# Shaping a nanobody against phosphopantothenoylcysteine decarboxylase

An aspartate projects from a helix of phosphopantothenoylcysteine decarboxylase from Streptophytina, beside an exposed strand and patches of nonpolar side chains. This is the site our nanobody faces. Every structure and outcome here is computed rather than measured, so real binding may differ.

Target sequence: MQTKQVNVSPRKPHILLAASGSVAAIKFSNICRCFCEWAEINEVATKASLHFIDRASLPKDVTLCTDEDEWSSWKKIGDSVLHIELRRWADIMIIAPLSANTLAKIACGLGDNLLTCIVRAWDYNKPLFVAPAMNTFMWNNPFSERHLMSIDELGISIIPPISKSLACGDYGNGAMAEPSQIYSTVRLF

Starting nanobody: QVQLQESGGGLVQPGGSLRLSCAASGFDFSYYWMNWVRQAPEKGLEWVSAISQYGGQKYYKDSVKGRFTVSRDNAKNTLYLQMNSLKPEDAAQYYCAKSLLKGGFYIDYRGQGTQVTVSS

Computed backbone of the complex, before any changes:
Amino acid sequence: MQTKQVNVSPRKPHILLAASGSVAAIKFSNICRCFCEWAEINEVATKASLHFIDRASLPKDVTLCTDEDEWSSWKKIGDSVLHIELRRWADIMIIAPLSANTLAKIACGLGDNLLTCIVRAWDYNKPLFVAPAMNTFMWNNPFSERHLMSIDELGISIIPPISKSLACGDYGNGAMAEPSQIYSTVRLF
Amino acid sequence: QVQLQESGGGLVQPGGSLRLSCAASGFDFSYYWMNWVRQAPEKGLEWVSAISQYGGQKYYKDSVKGRFTVSRDNAKNTLYLQMNSLKPEDAAQYYCAKSLLKGGFYIDYRGQGTQVTVSS
Repeated sequence: MQTKQVNVSPRKPHILLAASGSVAAIKFSNICRCFCEWAEINEVATKASLHFIDRASLPKDVTLCTDEDEWSSWKKIGDSVLHIELRRWADIMIIAPLSANTLAKIACGLGDNLLTCIVRAWDYNKPLFVAPAMNTFMWNNPFSERHLMSIDELGISIIPPISKSLACGDYGNGAMAEPSQIYSTVRLF
Repeated sequence: QVQLQESGGGLVQPGGSLRLSCAASGFDFSYYWMNWVRQAPEKGLEWVSAISQYGGQKYYKDSVKGRFTVSRDNAKNTLYLQMNSLKPEDAAQYYCAKSLLKGGFYIDYRGQGTQVTVSS
């Protein structure tokens, strides 16, 4: 198999980095920092993910877009629609963390928030990566496999979760891949 | 410990068919892309085919497109390669390998191999 490389032409690659509602979103700023040197970043966050994102840690020169921003950015017929503008701008989209809820929405074609509208309008000639993050019981639920199969069929690249020792002393699957692994996976694609 | 066991090779005439299998154990099979690679005598390793974690994306070397079909059964932890219309240039030792990505630079592990021989 030939490895698909990101084209680093005269301008930096444009990366649309998105977070959905998982506690793994505490690592969102670390993911952003991994990409800042070689890419221009715009960020998207679901309402649920905002509870977890350490906004003070985000690079100050990177724009964070929310559902409220989409609502407020369109005033009249002819104005740009934010999710269309972001899909046009992006060379690569990365959803990290991808929550079980957002996975289900994408798998079923729902477009009910900024993130899911971007995916619903996505140009699959461009790479779309997801890094799932959910607790072990959600990960092992049959819907997770069903939904992962569906997004795989769309051509979405799945960065698999890792296994970790849990705070309770148990062993669990479903933890988001480390930021450095997400970075290296995208760079080598 | 990661184990990959290839089987299904053999001797066939040109135009014949074979179905290769790769039984996997010791890792989360559905987490990885799976690949078929091959090595002919006195040649380097050649990538043949890849399949995504759930089988939704399949890729083939140009010389085998339309003749080979890759598939996987995650319930049985098994990778398959259906090879039709075999040609003498397809003769090789065939290996399966896991990777995190589609593509050949990061094939983390490969199995023992199974021999495919094509002769009249």

Numbering runs sequentially along each chain, without an antibody scheme. The aspartate is the target's Asp152, which meets the binder's CDR2 loop. CDR1 lies against target Trp139, and CDR3 against target Leu188. Each design modifies the incumbent, the best binder so far, and its edits carry forward only if it ranks higher.

## 1. Gly103→Ser and Tyr106→Glu

In CDR3, Gly103 has no stable partner, while Tyr106 rests on target Leu188. What happens if they become serine and glutamate?

The design ranks higher and becomes the incumbent. Ser103 grazes target Leu188, and Glu106 makes no lasting contact. These contacts do not explain the gain, and neither edit can be credited alone.

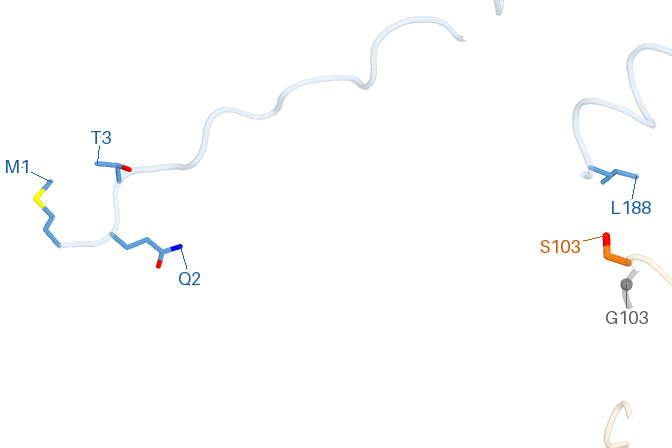
Gly103→Ser near target Met1 and Leu188, with the old residue gray, the new side chain orange and target residues blue. Dashes in these pictures mark polar contacts in a single prediction; some don't hold up in repeat predictions, and the text doesn't count them.

## 2. Gln53→Ile and Gly55→Tyr

In CDR2, Gln53 hydrogen-bonds to the backbone of target Ile158, and Gly55 bonds through its own backbone to target Asp152. How do isoleucine and tyrosine fare here?

They are predicted to be severely damaging, and the nanobody can no longer be placed reliably. Isoleucine has no polar side chain to offer, and tyrosine may distort the turn; either could be responsible.

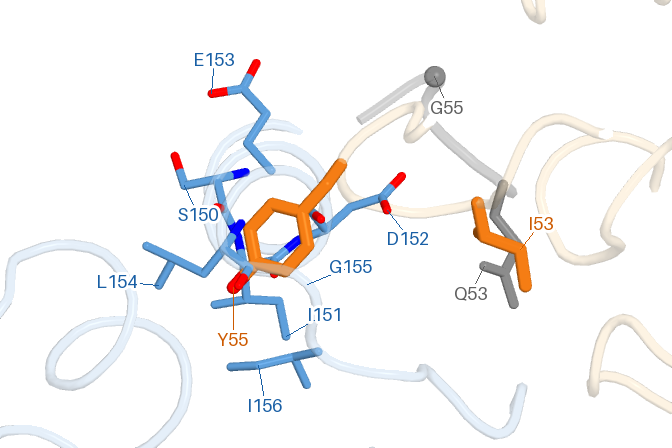
Gln53→Ile and Gly55→Tyr laid onto the earlier pose, beside target Ser150 through Ile156.

## 3. Asp28→Tyr and Ser52→Tyr

Asp28 in CDR1 brushes target Ser163, and Ser52 in CDR2 hydrogen-bonds to target Asp152. What does a tyrosine at each position do?

The design ranks far lower, with no dependable binding geometry. Tyrosine holds its hydroxyl much farther out than serine and probably cannot fit beside the aspartate, though the edit at 28 may contribute.

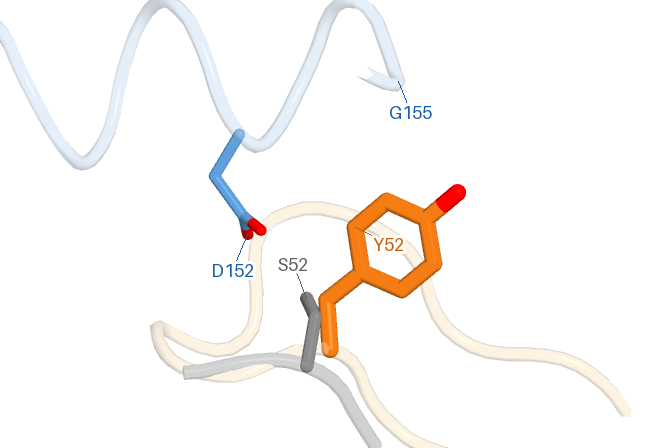
Ser52→Tyr beside target Asp152 and Gly155.

## 4. Tyr31→Leu and Tyr54→Ile

Tyr31 in CDR1 hydrogen-bonds to target Trp139 and lies against it, Pro160 and Pro161. Tyr54 in CDR2 covers target Glu145, Leu148, Met149, Asp152 and Ile158, its backbone bonding to the aspartate. What if leucine and isoleucine replace these rings?

The pair is expected to hurt badly, leaving the binder's position uncertain. Branched side chains probably cannot cover these surfaces as broad rings do, but the two effects cannot be separated here.

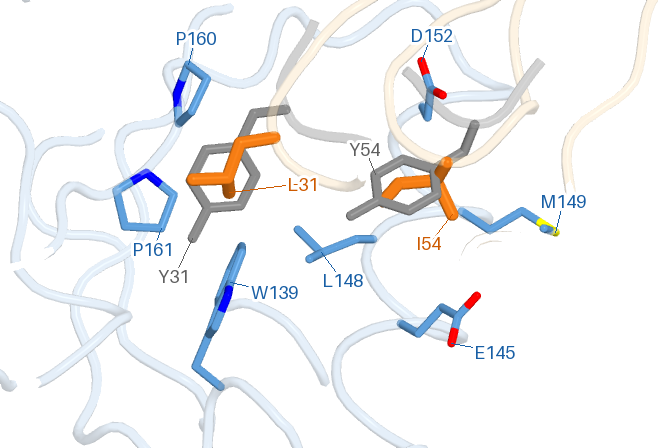
Tyr31→Leu and Tyr54→Ile among target Trp139, Leu148, Met149, Pro160 and Pro161.

## 5. Lys102→Pro and Ser103→Pro

In CDR3, Lys102 leans on target Phe189 and Ser103 skims target Leu188. How does the loop take two prolines?

They are predicted to be tolerated, with little change in rank, so the incumbent stays. Pro102 still meets target Phe189, while Pro103 has no consistent partner. Neither original side chain appears essential in this arrangement.

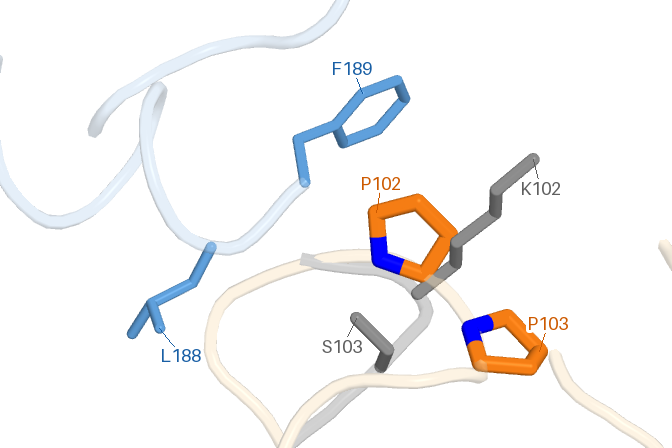
Lys102→Pro and Ser103→Pro near target Leu188 and Phe189.

## 6. Leu101→Gln

Leu101 in CDR3 sits against target Phe129, Thr185 and Phe189. What follows when polar glutamine takes its place?

The design ranks about level, and leucine is retained. Gln101 contacts target Thr185, Leu188 and Phe189 and hydrogen-bonds to the threonine's backbone. That bond may offset the cost of putting an amide on a largely nonpolar patch.

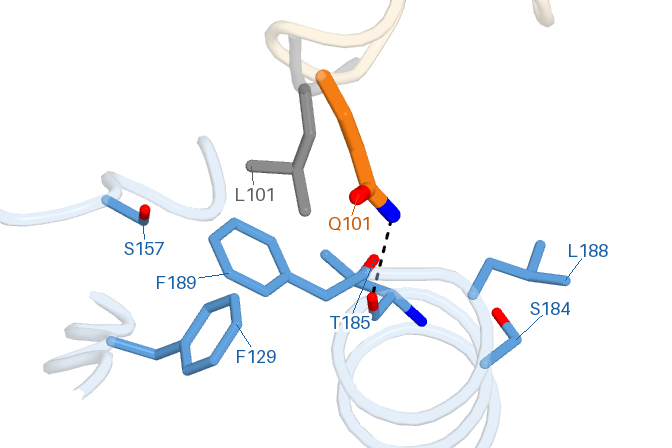
Leu101→Gln among target Phe129, Thr185, Leu188 and Phe189.

## 7. Asp28→Gln and Gln57→Ser

Binder Asp28 only just reaches target Ser163. Gln57 in CDR2 hydrogen-bonds to the target's Asp152 side chain and the backbones of Asp152 and Ile156, while resting on its Gly155. Where do glutamine at 28 and serine at 57 leave the design?

It ranks lower. Gln28 finds no regular partner, and Ser57 merely brushes target Asp152 and Gly155. Serine is probably too short to bridge these groups, although its effect is not isolated.

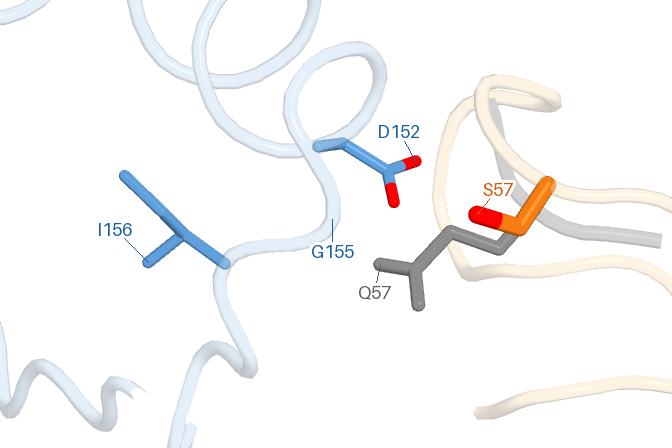
Gln57→Ser beside target Asp152, Gly155 and Ile156.

## 8. Gly56→Asn

Gly56 in CDR2 offers a backbone hydrogen bond to target Asp152. Does it matter if this residue becomes asparagine?

This edit alone is predicted to be highly damaging, and no trustworthy placement emerges. The turn around the aspartate probably needs glycine's small size or its unusual freedom of backbone angles.

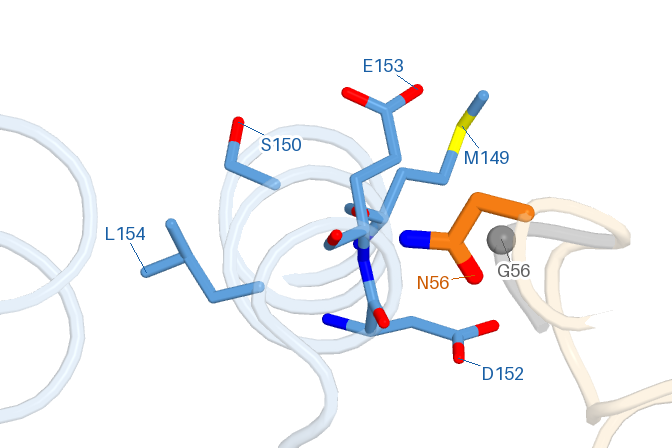
Gly56→Asn laid onto the earlier pose, near target Met149, Asp152 and Glu153.

## 9. Tyr31→Ile

Binder Tyr31 spans target Trp139, Pro160 and Pro161, with a hydrogen bond to the tryptophan. What does isoleucine do here, with no accompanying edit?

It is expected to hurt. Ile31 reaches only target Pro160, and binder Leu101 loses target Phe189. The tyrosine's ring and hydroxyl seem to supply more than hydrophobicity alone can.

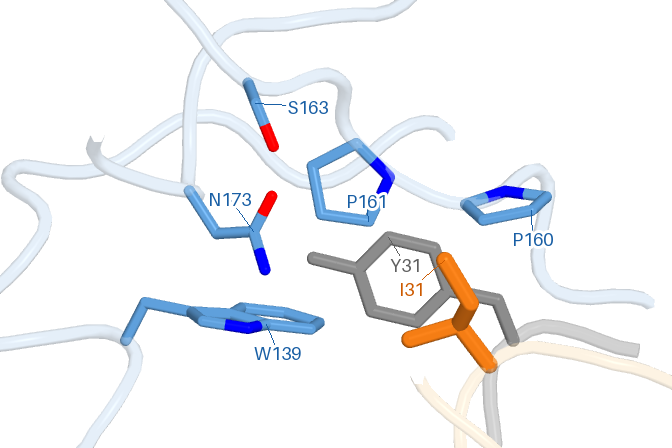
Tyr31→Ile facing target Trp139, Pro160 and Pro161.

## 10. Asp28→Ile and Leu101→Val

Binder Asp28 grazes target Ser163, while binder Leu101 meets target Phe129, Thr185 and Phe189. How do isoleucine at 28 and valine at 101 compare?

Together they are predicted to be advantageous, and both enter the incumbent. Ile28 has no persistent contact, and Val101 settles against target Leu188 and Phe189. Compact valine may suit this patch, but removing the charge at 28 could also matter.

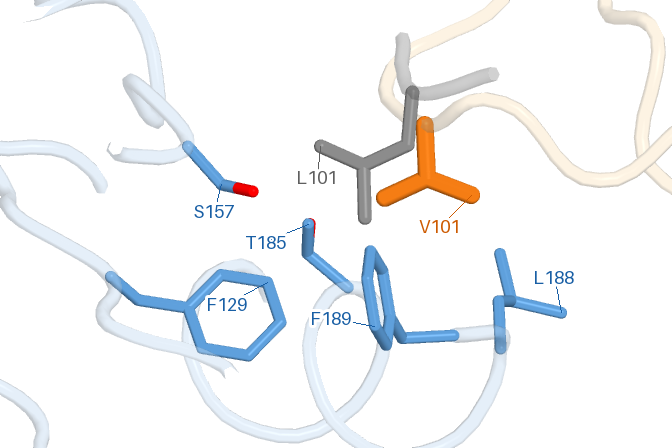
Leu101→Val among target Phe129, Thr185, Leu188 and Phe189.

## 11. Lys102→Gly

In this incumbent, Lys102 of CDR3 has no firm contact with the target. What comes of trimming it to glycine?

The design ranks higher and takes over as incumbent. Gly102 only skims target Ile158 and Pro160, but the binder shifts. Its Trp33 gains target Phe189, and its Ser103 meets target Ser157 and hydrogen-bonds to the backbone of target Ile158. Binder Leu100 leaves target Pro160. Glycine's flexibility plausibly lets the loop settle along the strand.

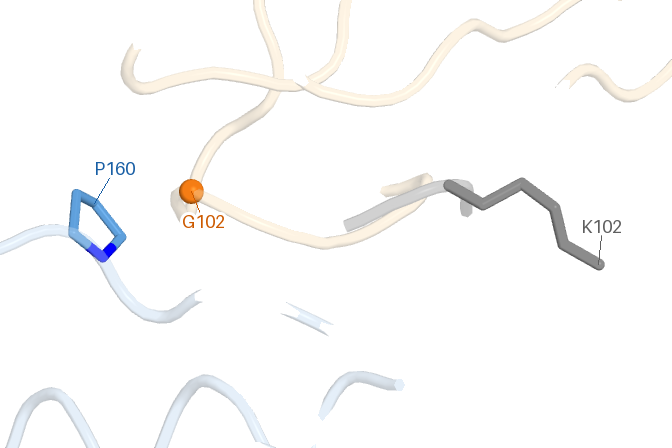
Lys102→Gly near target Pro160, with the old binder laid onto the new pose.

## 12. Ser103→Pro

Binder Ser103 now touches target Ser157 and bonds to the backbone of target Ile158. What does proline do in this setting?

It is predicted to be damaging. Pro103 holds no stable contact, and the binder moves: its Leu100 regains target Pro160, and its Val101 takes over target Phe189 from binder Trp33. Proline cannot donate a hydrogen bond, which probably mattered little in design 5, where serine made none to the target.

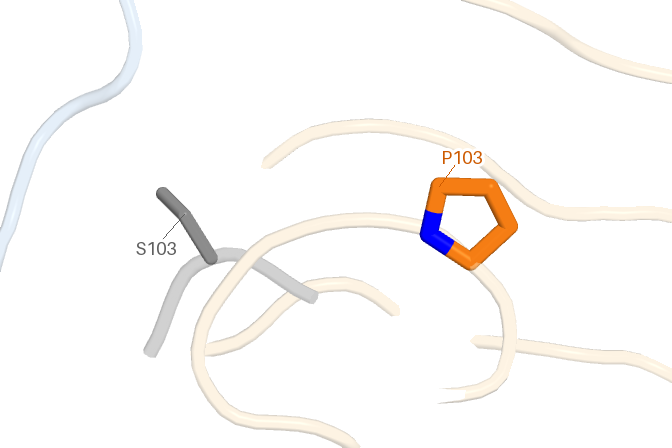
Ser103→Pro with the old binder laid onto the new pose and no target residue near enough to draw.

## 13. Gln57→Trp

Binder Gln57 links target Asp152 and Ile156 through hydrogen bonds and lies over target Gly155. How does tryptophan serve instead?

The design ranks far lower. Trp57 lies against target Leu154 and Gly155 and still bonds to the backbone of target Asp152, but the other bonds disappear. Added bulk apparently cannot replace an amide that both donates and accepts.

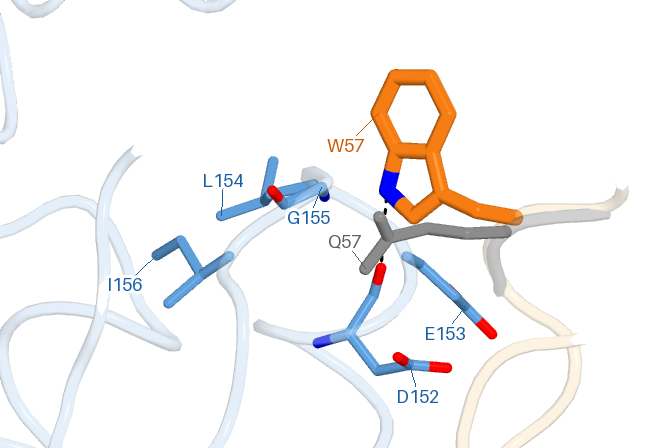
Gln57→Trp beside target Asp152 through Ile156.

## 14. Gln53→Thr

Binder Gln53 hydrogen-bonds to the backbone of target Ile158. What changes with threonine, another polar residue?

The edit is expected to hurt. Thr53 makes only glancing contact with target Asp152 and Ile158, and binder Ser103 no longer rests on target Ser157. Threonine likely lacks the reach to bond to the strand.

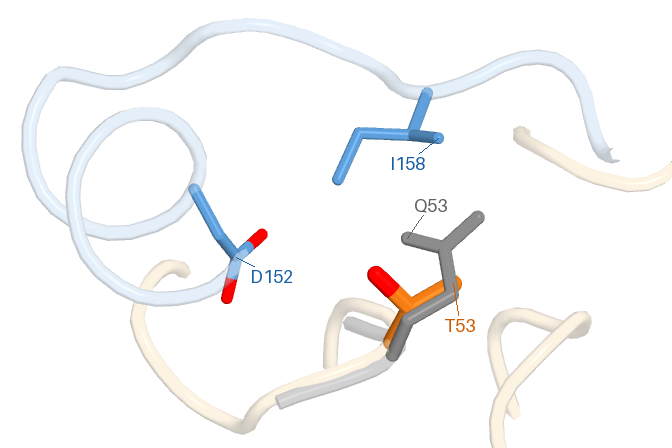
Gln53→Thr near target Asp152 and Ile158.

## 15. Tyr31→Asn and Gly56→Asn

Binder Tyr31 engages target Trp139, Pro160 and Pro161, and the backbone of binder Gly56 bonds to target Asp152. What if both become asparagine?

The design ranks far lower, and its placement is unresolved. Gly56→Asn sufficed for such a fall in design 8, so the share due to position 31 is unknown.

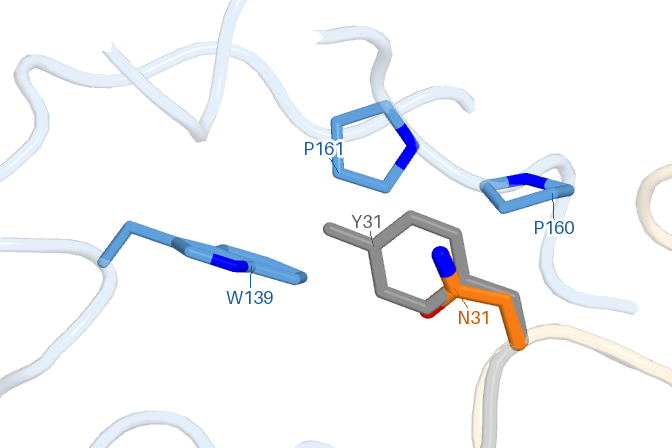
Tyr31→Asn laid onto the earlier pose, facing target Trp139, Pro160 and Pro161.

## 16. Tyr31→Ile

Binder Tyr31 still bonds to target Trp139 and covers it, Pro160 and Pro161. With CDR3 rearranged, how does isoleucine fare?

This time it is expected to hurt greatly. Ile31 again keeps only target Pro160, and binder Ser103 loses target Ser157. The missing ring and hydroxyl are the likely cause, though the contacts do not clearly explain the steeper fall.

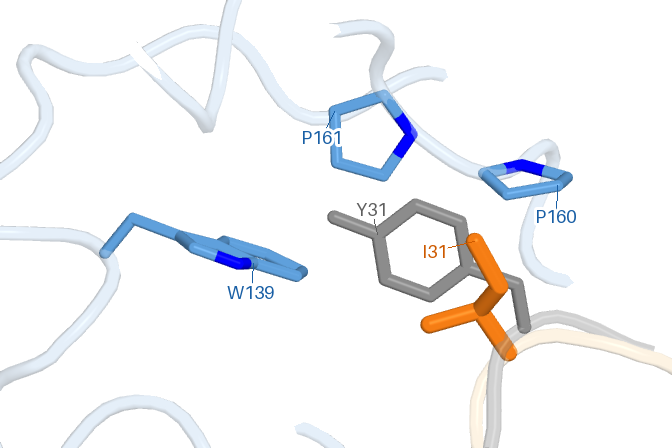
Tyr31→Ile beside target Trp139, Pro160 and Pro161.

## What does this target want from a binder?

Design 11 is the best overall and ranks far above the start. It carries Asp28→Ile, Leu101→Val, Lys102→Gly, Gly103→Ser and Tyr106→Glu, and its interface is predicted with confidence.

Final nanobody: QVQLQESGGGLVQPGGSLRLSCAASGFIFSYYWMNWVRQAPEKGLEWVSAISQYGGQKYYKDSVKGRFTVSRDNAKNTLYLQMNSLKPEDAAQYYCAKSLVGSGFEIDYRGQGTQVTVSS

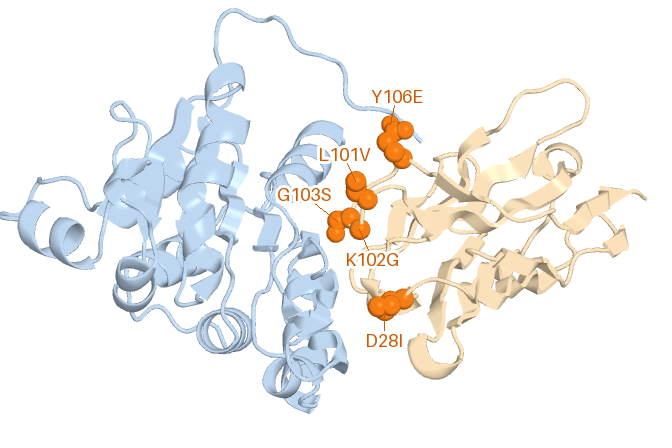
The final complex, with the target pale blue, the binder pale orange and side chains that differ from the start as orange spheres.

The predictions favor a CDR2 that surrounds target Asp152 with hydrogen bonds, using a small Ser52, the backbone of Tyr54, Gly55 and Gly56, and the long amide of Gln57. Binder Gln53 supplies the reach to the target's strand. Binder Tyr31 brings a ring and hydroxyl to the target's Trp139 and neighboring prolines, while binder Tyr54 covers the helix. The evidence at binder positions 52, 54 and 55 comes only from paired edits.

CDR3 has more latitude. Position 101 accepts leucine, glutamine or valine against the target helix bearing Thr185, and the preferred loop pairs a flexible Gly102 with a hydrogen-bonding Ser103. The predictions argue against adding bulk to the CDR2 turn, shortening its glutamines, trading Tyr31 for a branched side chain, or placing proline where the binder bonds to the strand.